Mutational analysis of a nanobody against a CdiI immunity protein

The target was a CdiI immunity protein domain-containing protein from Streptomyces.

Target sequence: MNQQEVQALLDLIHLDGRVDDLAAAARSASGGRIDEVAHLSPERAIGVLDKFLSGSVSARELTEWAEVVHSLDTIGVTEEHEDLLIQLLFEISTPELFYEISAETCSRWIARLRQAIS

Starting nanobody sequence, numbered sequentially along the chain: EVQLVESGGGLVQPGGSLRLSCAASGFPIKDHSKSWVRQAPGKGLEWIGRIKIAGSKVYNPSLKSLVTISRDNSKNTLYLQMNSLRAEDTATYYCARWEIGPGFTYYWGQGTTVTVSS

Predicted starting complex, target first:
Amino acid sequence: MNQQEVQALLDLIHLDGRVDDLAAAARSASGGRIDEVAHLSPERAIGVLDKFLSGSVSARELTEWAEVVHSLDTIGVTEEHEDLLIQLLFEISTPELFYEISAETCSRWIARLRQAIS
Amino acid sequence: EVQLVESGGGLVQPGGSLRLSCAASGFPIKDHSKSWVRQAPGKGLEWIGRIKIAGSKVYNPSLKSLVTISRDNSKNTLYLQMNSLRAEDTATYYCARWEIGPGFTYYWGQGTTVTVSS
Repeated sequence: MNQQEVQALLDLIHLDGRVDDLAAAARSASGGRIDEVAHLSPERAIGVLDKFLSGSVSARELTEWAEVVHSLDTIGVTEEHEDLLIQLLFEISTPELFYEISAETCSRWIARLRQAIS
Repeated sequence: EVQLVESGGGLVQPGGSLRLSCAASGFPIKDHSKSWVRQAPGKGLEWIGRIKIAGSKVYNPSLKSLVTISRDNSKNTLYLQMNSLRAEDTATYYCARWEIGPGFTYYWGQGTTVTVSS
């Protein structure tokens, strides 16, 4: 993948913009490729959860982010925290099955993620 | 109208194998990421694995030696192959799918029950 395509994946992972635009660009950059090029890490996940807590993104945008990140073949999660990051993405993308996205639930996730990297 | 119908569950002896099917209608499975999840009696939901948009697969690390996800685009069907089944694999098994974009929606079937009994 070229530098612009990799940046489109990273912009989505960081939720650096409007989720609909980032998802479209990342999907186009991924094409039909199956090799992982960019990775969600605990630090990057914390950064996105902080955007929700600050009011920069809505619960719906966070849920869409989680589903798109978990759907694209070119985006993986870091191996050291695979179980934790996959569970995060699954729970955030399916609030109907777990819990409402709120400041409380996101703060608990941030604490879990910080514990994992300490 | 989007529908997901699970089938292939039943009674199986320990050590046995079983193949579950998830027949999809209302959308082509090749364009969407899809997951298998399960729920044992009295327990929460456990994520099994996912086939991503371009066809790569990611599995729950504790199950990856026991399960294989595949799809048949010509039959619009997702499969879960399970091997070396144990009593603790007794559960209701669901396939699930998300619709990415405005009006974010997910779909689940009613599930198919697998009982592993000696």

All structures and binding effects described here were computed, and would have to be confirmed by experiment.

1. The first mutant, F104->L in CDR3, left predicted affinity about the same. The phenylalanine had rested against target T63 and E67, whereas leucine reached only T63, suggesting that the ring's contact with E67 was dispensable. The starting nanobody remained the parent sequence.

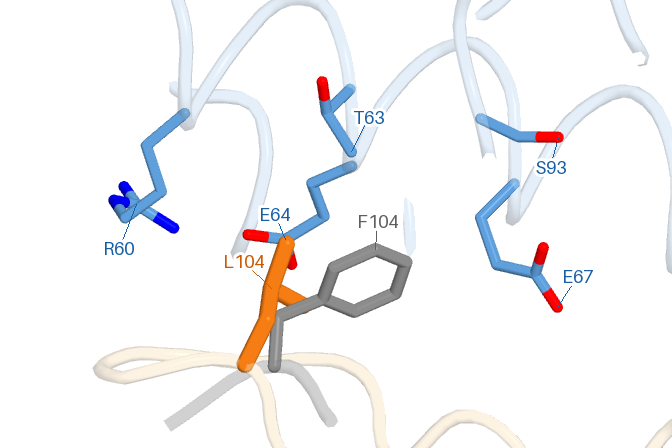
F104->L beside target T63 and E67, with the old side chain in gray, the new one in orange and target residues in blue. Dashes in these pictures mark polar contacts in a single prediction; the discussion ignores those that don't recur across predictions.

2. Combining I100->L and F104->Q in CDR3 made little difference to computed binding, and neither was kept. L100 preserved the contacts with target E67 and V68, while Q104 only grazed target R60, T63 and E64. Close packing at binder position 104 again appeared unnecessary.

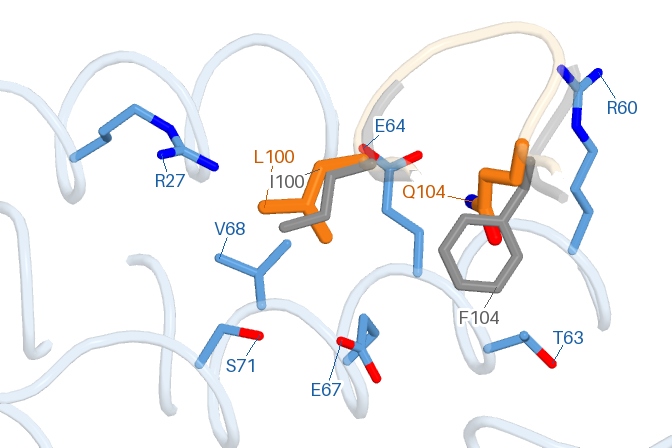
F104->Q and I100->L with target T63, E64, E67 and V68.

3. The mutant carrying R50->H and V58->P in CDR2 with W98->H and Y106->R in CDR3 was disfavored by the calculation. R106 formed salt bridges with target E67 and E96, and H98 hydrogen-bonded to E67, but the salt bridge from binder R50 to E67 was gone. That loss, or the backbone constraint of proline, may have outweighed the gains.

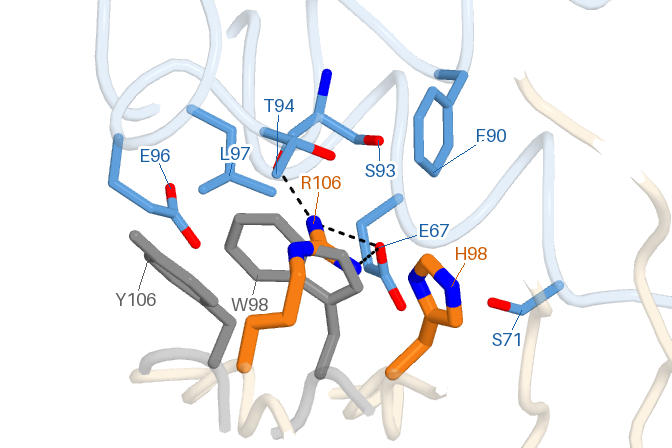
Y106->R and W98->H with target E67, S93, T94 and E96.

4. With W98->R alone in CDR3, predicted affinity increased. Tryptophan had lain against target E67, S93 and T94. Arginine kept the E67 contact, hydrogen-bonded to the S93 backbone and formed a salt bridge with target E96. A long, positively charged side chain probably suited this acidic patch better than an aromatic ring. The mutant became the parent sequence.

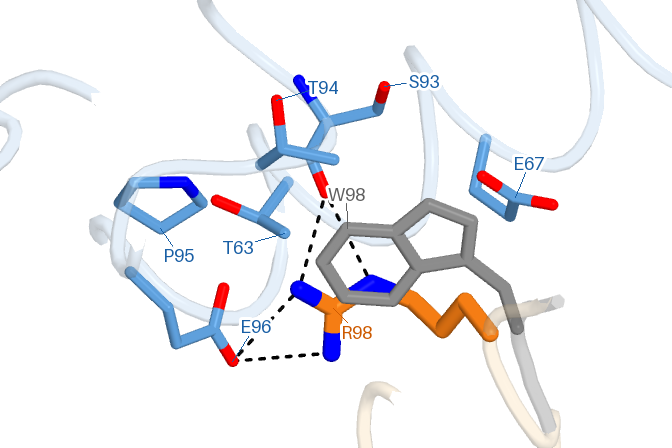
W98->R with target E67, S93, T94 and E96.

5. The CDR2 mutation I53->L was essentially neutral in the calculation and was not retained. Both residues touched target S71 and hydrogen-bonded through their backbone to target S71 and D73, an arrangement that apparently accommodated either isomer.

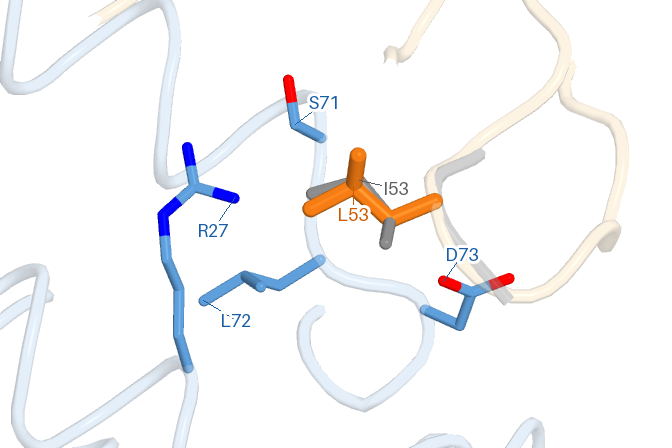
I53->L near target S71, L72 and D73.

6. When K52->N, A54->Q, G55->T and V58->L were introduced together in CDR2, computed binding went down sharply. In the parent sequence, K52, A54 and G55 had all engaged target D73, with K52 also bonding to the backbone of target L72 and I75. The mutant could not be placed reliably on the target, so disruption of this closely fitted loop was only a plausible explanation.

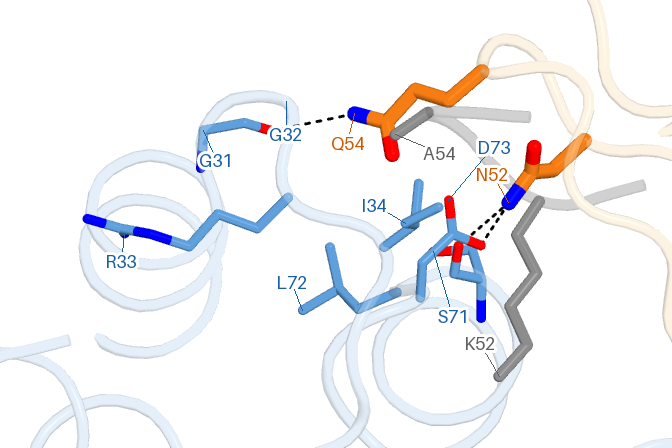
K52->N and A54->Q with target G32, S71, L72 and D73.

7. The CDR3 pair I100->V and F104->I decreased predicted affinity. V100 still touched target E67 and added E64, but I104 lacked the phenylalanine's contact with target R60, and binder Y106 lost its contact with target L97. Shrinking both side chains may have loosened the loop's fit, although their separate effects were unresolved.

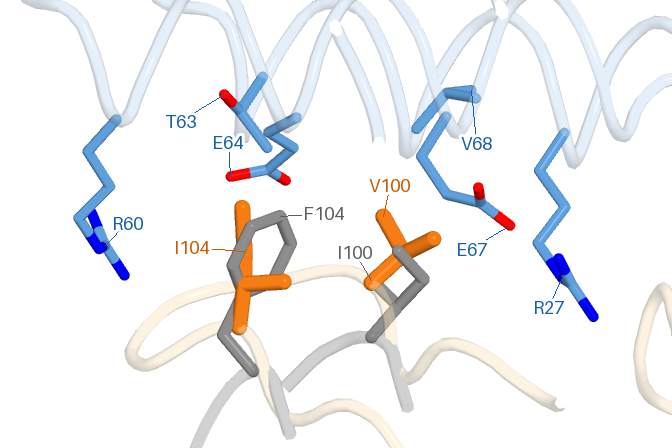
F104->I and I100->V with target R60, T63, E64 and E67.

8. After Y59->P in CDR2 and R98->G in CDR3, computed binding went down. Glycine gave up the salt bridge to target E96 and the hydrogen bond to target S93, consistent with the value of arginine seen earlier. Binder Y59 had hardly met the target, but proline there could also have disturbed the backbone.

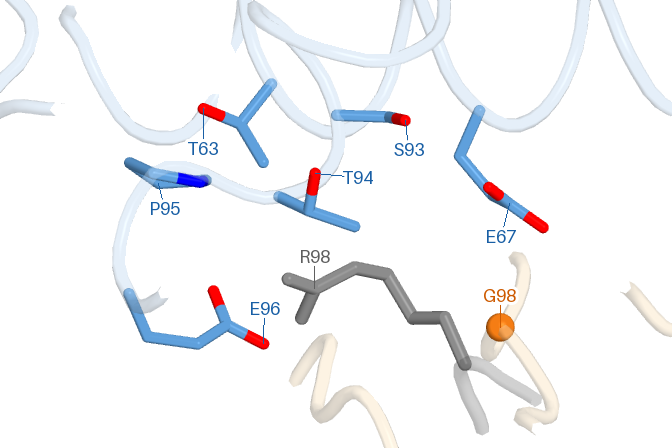
R98->G with target E67, S93 and E96.

9. A mutant combining R50->Y in CDR2 with G101->L, F104->R and Y106->F in CDR3 was disfavored by the calculation. Y50 stayed against target H70 but lacked the arginine's bonds to target E67 and S71, and L101 lost the backbone hydrogen bond to target R60. As in mutant 3, a new salt bridge, here from R104 to target E64, seemed insufficient compensation.

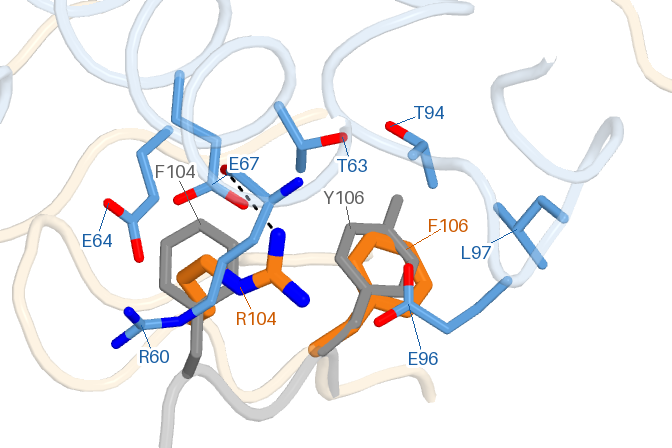
F104->R and Y106->F with target R60, E64, T94 and L97.

10. Together, A54->L and Y59->N in CDR2 and P102->N and Y106->F in CDR3 left computed binding roughly level. L54 gained a contact with target I34 and F106 one with target E96, while N59 and N102 made no lasting contact. The extra packing brought no evident net benefit, and the parent sequence stood.

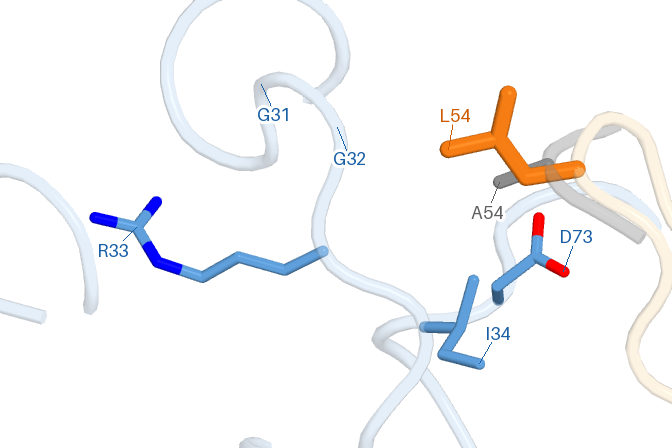
A54->L beside target G32, I34 and D73.

11. For V58->T in CDR2 with I100->L, P102->E and Y106->L in CDR3, predicted affinity increased. Valine had only brushed the surface, whereas the similarly sized threonine hydrogen-bonded to target H70 and rested on target I86. L106 kept the contacts with target T94 and L97 and added E96, while those at binder positions 100 and 102 were unchanged. T58 and L106 were thus plausible contributors, though neither was isolated. All four mutations entered the parent sequence.

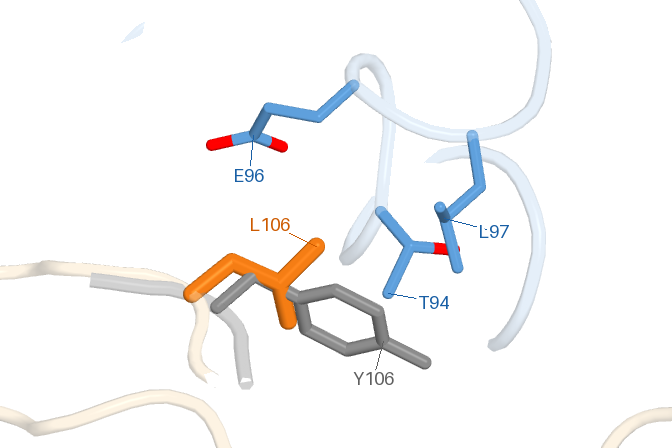
Y106->L with target T94, E96 and L97.

12. Introducing R50->N, I53->Q and A54->N in CDR2 with L100->Y in CDR3 caused a large decrease in predicted affinity. The shorter N50 lost the salt bridge to target E67, and binder positions 53 and 54 lost their backbone hydrogen bonds to the target's S71–D73 segment. Y100 reached target R27, but this apparently could not replace the CDR2 network.

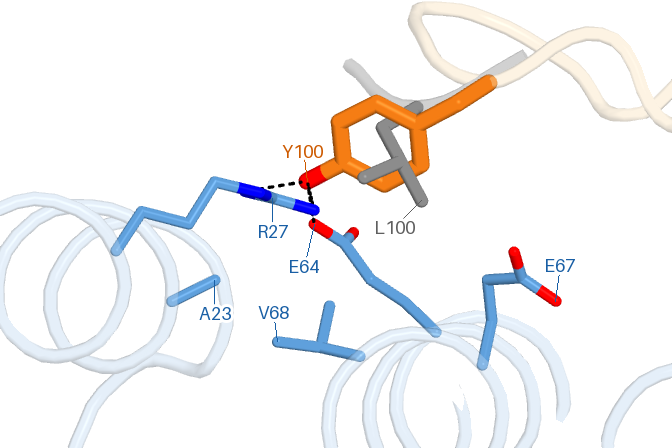
L100->Y with target R27, E67 and V68.

13. With I29->F in CDR1 and S56->R in CDR2, computed binding went up. Serine had engaged only target D73. Arginine preserved the backbone bond there and reached further, forming a salt bridge with target E36 and a hydrogen bond to the backbone of target I34. Binder position 29 made no stable contact before or after, so R56 was the likelier cause, although it was not tested alone. Both mutations were carried forward.

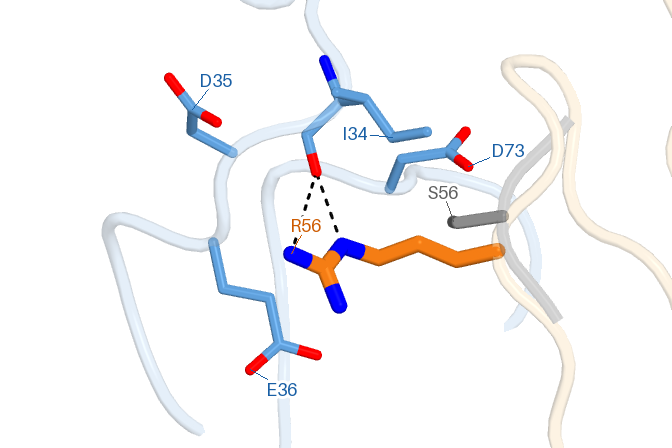
S56->R with target I34, E36 and D73.

14. The pairing of S35->T in CDR1 and R56->Y in CDR2 was strongly disfavored by the calculation. Tyrosine hydrogen-bonded to target E36 but offered neither the salt bridge nor the bond to target I34. T35 lay against target F90, which serine had scarcely reached, so crowding there may have compounded the loss of charge.

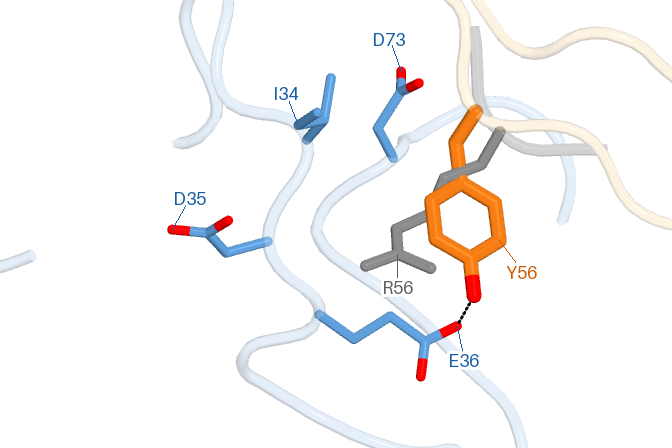
R56->Y with target I34, E36 and D73.

15. On mutation of S35->N in CDR1 and I53->R in CDR2, predicted affinity decreased greatly. R53 retained its backbone bonds but now lay against target L72 and the like-charged R27, while N35 met target F90. Binder S33 and R50 lost hydrogen bonds to target S71. Charge repulsion was one possible cause; another was the enlargement of binder position 35, shared with the preceding mutant.

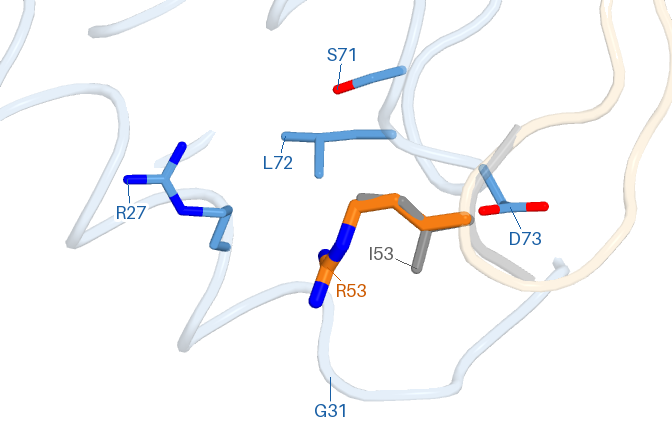
I53->R near target R27, S71, L72 and D73.

16. The mutations R56->L and T58->V in CDR2, with L100->Y and G101->K in CDR3, sent computed binding down. The salt bridge from R56 to target E36 disappeared, as did the hydrogen bonds from T58 to target H70 and from G101 to target R60. New bonds from Y100 to target E67 and S71 seemingly fell short of offsetting these losses.

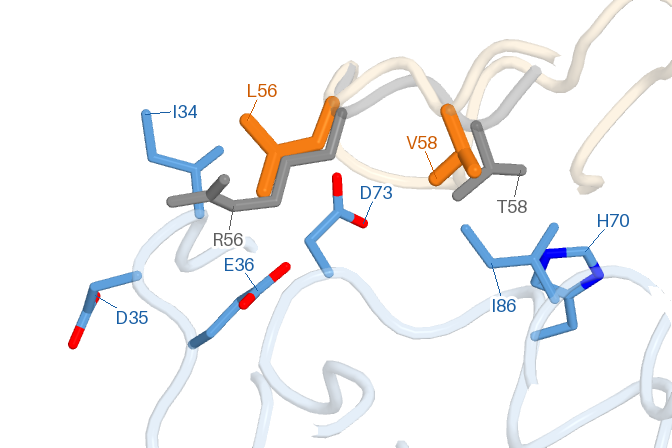
R56->L and T58->V with target I34, E36, H70 and I86.

17. A mutant spanning all three CDRs, with S33->Y, R56->K, R98->N and G101->L, showed a steep decrease in predicted affinity. K56 kept the salt bridge to target E36 but not the bonds to target I34 and D73. N98 no longer reached target S93 or E96, and Y33 and L101 lacked their predecessors' hydrogen bonds. The damage could not be assigned to any one mutation.

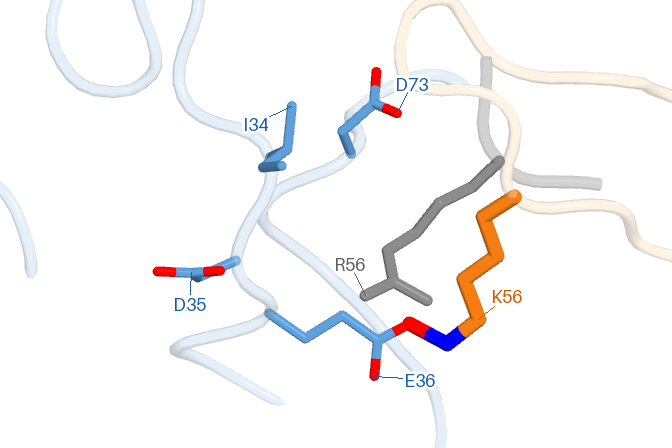
R56->K with target I34, E36 and D73.

18. F104->H in CDR3 produced no appreciable change in computed binding and was not adopted. Histidine kept the contacts with target R60 and E64 while losing T63, which binder R98 now touched. This agreed with the earlier tolerance of leucine and glutamine.

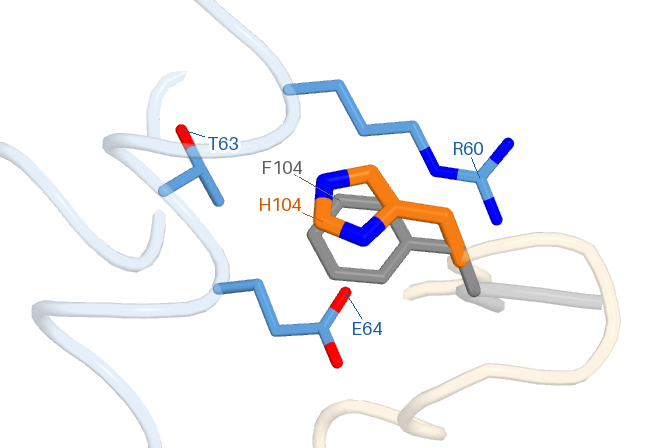
F104->H beside target R60, T63 and E64.

19. With T58->D in CDR2, predicted affinity held about steady, and threonine was retained. Aspartate preserved the hydrogen bond to target H70 and the contact with target I86. It also brought a negative charge near target E82, without an apparent net penalty.

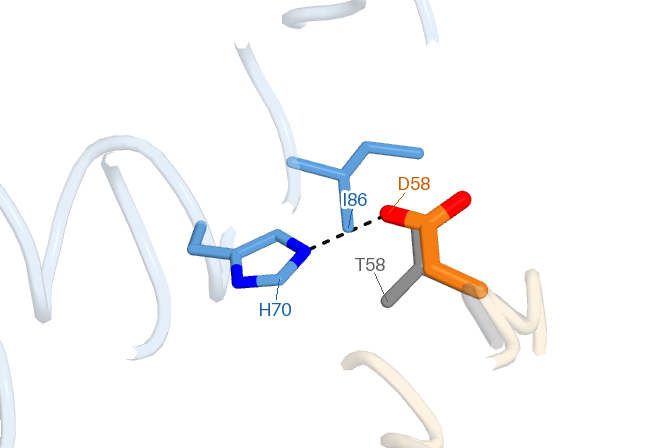
T58->D with target H70 and I86.

The best design overall was mutant 13, which carried I29->F, S56->R, V58->T, W98->R, I100->L, P102->E and Y106->L. The calculation favored it by a wide margin over the starting nanobody, and its interface was predicted with confidence.

Final sequence: EVQLVESGGGLVQPGGSLRLSCAASGFPFKDHSKSWVRQAPGKGLEWIGRIKIAGRKTYNPSLKSLVTISRDNSKNTLYLQMNSLRAEDTATYYCARRELGEGFTLYWGQGTTVTVSS

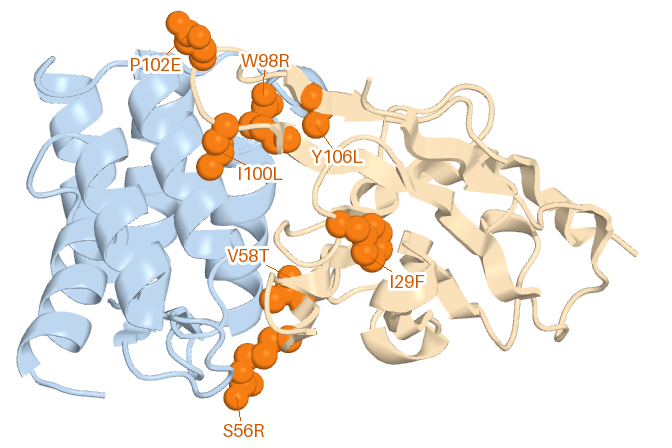
The final complex, with the target in pale blue, the binder in pale orange and side chains that differ from the start as orange spheres.

Overall, the predictions favored a binder that met this acidic target with well-placed arginines: R98 at target E96, R56 at target E36 and R50 at target E67. Each combined a salt bridge with hydrogen bonding to the target backbone. Only R98 was supported by a single mutation, and the other two were inferred from combined mutants. Positive charge alone appeared insufficient, since mutants adding it at binder positions 53, 101, 104 or 106 were disfavored.

The favored design also held the backbone of binder residues 53 to 56 against target S71 and D73, alongside binder K52, and placed a small hydrogen-bonding residue, threonine or equally aspartate, at position 58 beside target H70. Hydrophobic side chains completed the modelled interface, with W47 against target I86, F90 and F98, L45, L106 and W108 around target L97, and L100 against target E67 and V68. Binder position 104 accepted several substitutions. The changes to avoid, with the caveat that each was seen only in combination, were replacing any of the three arginines, enlarging S35 or G101, placing tyrosine at 100 or proline at 58 or 59, and extensively rebuilding the CDR2 turn.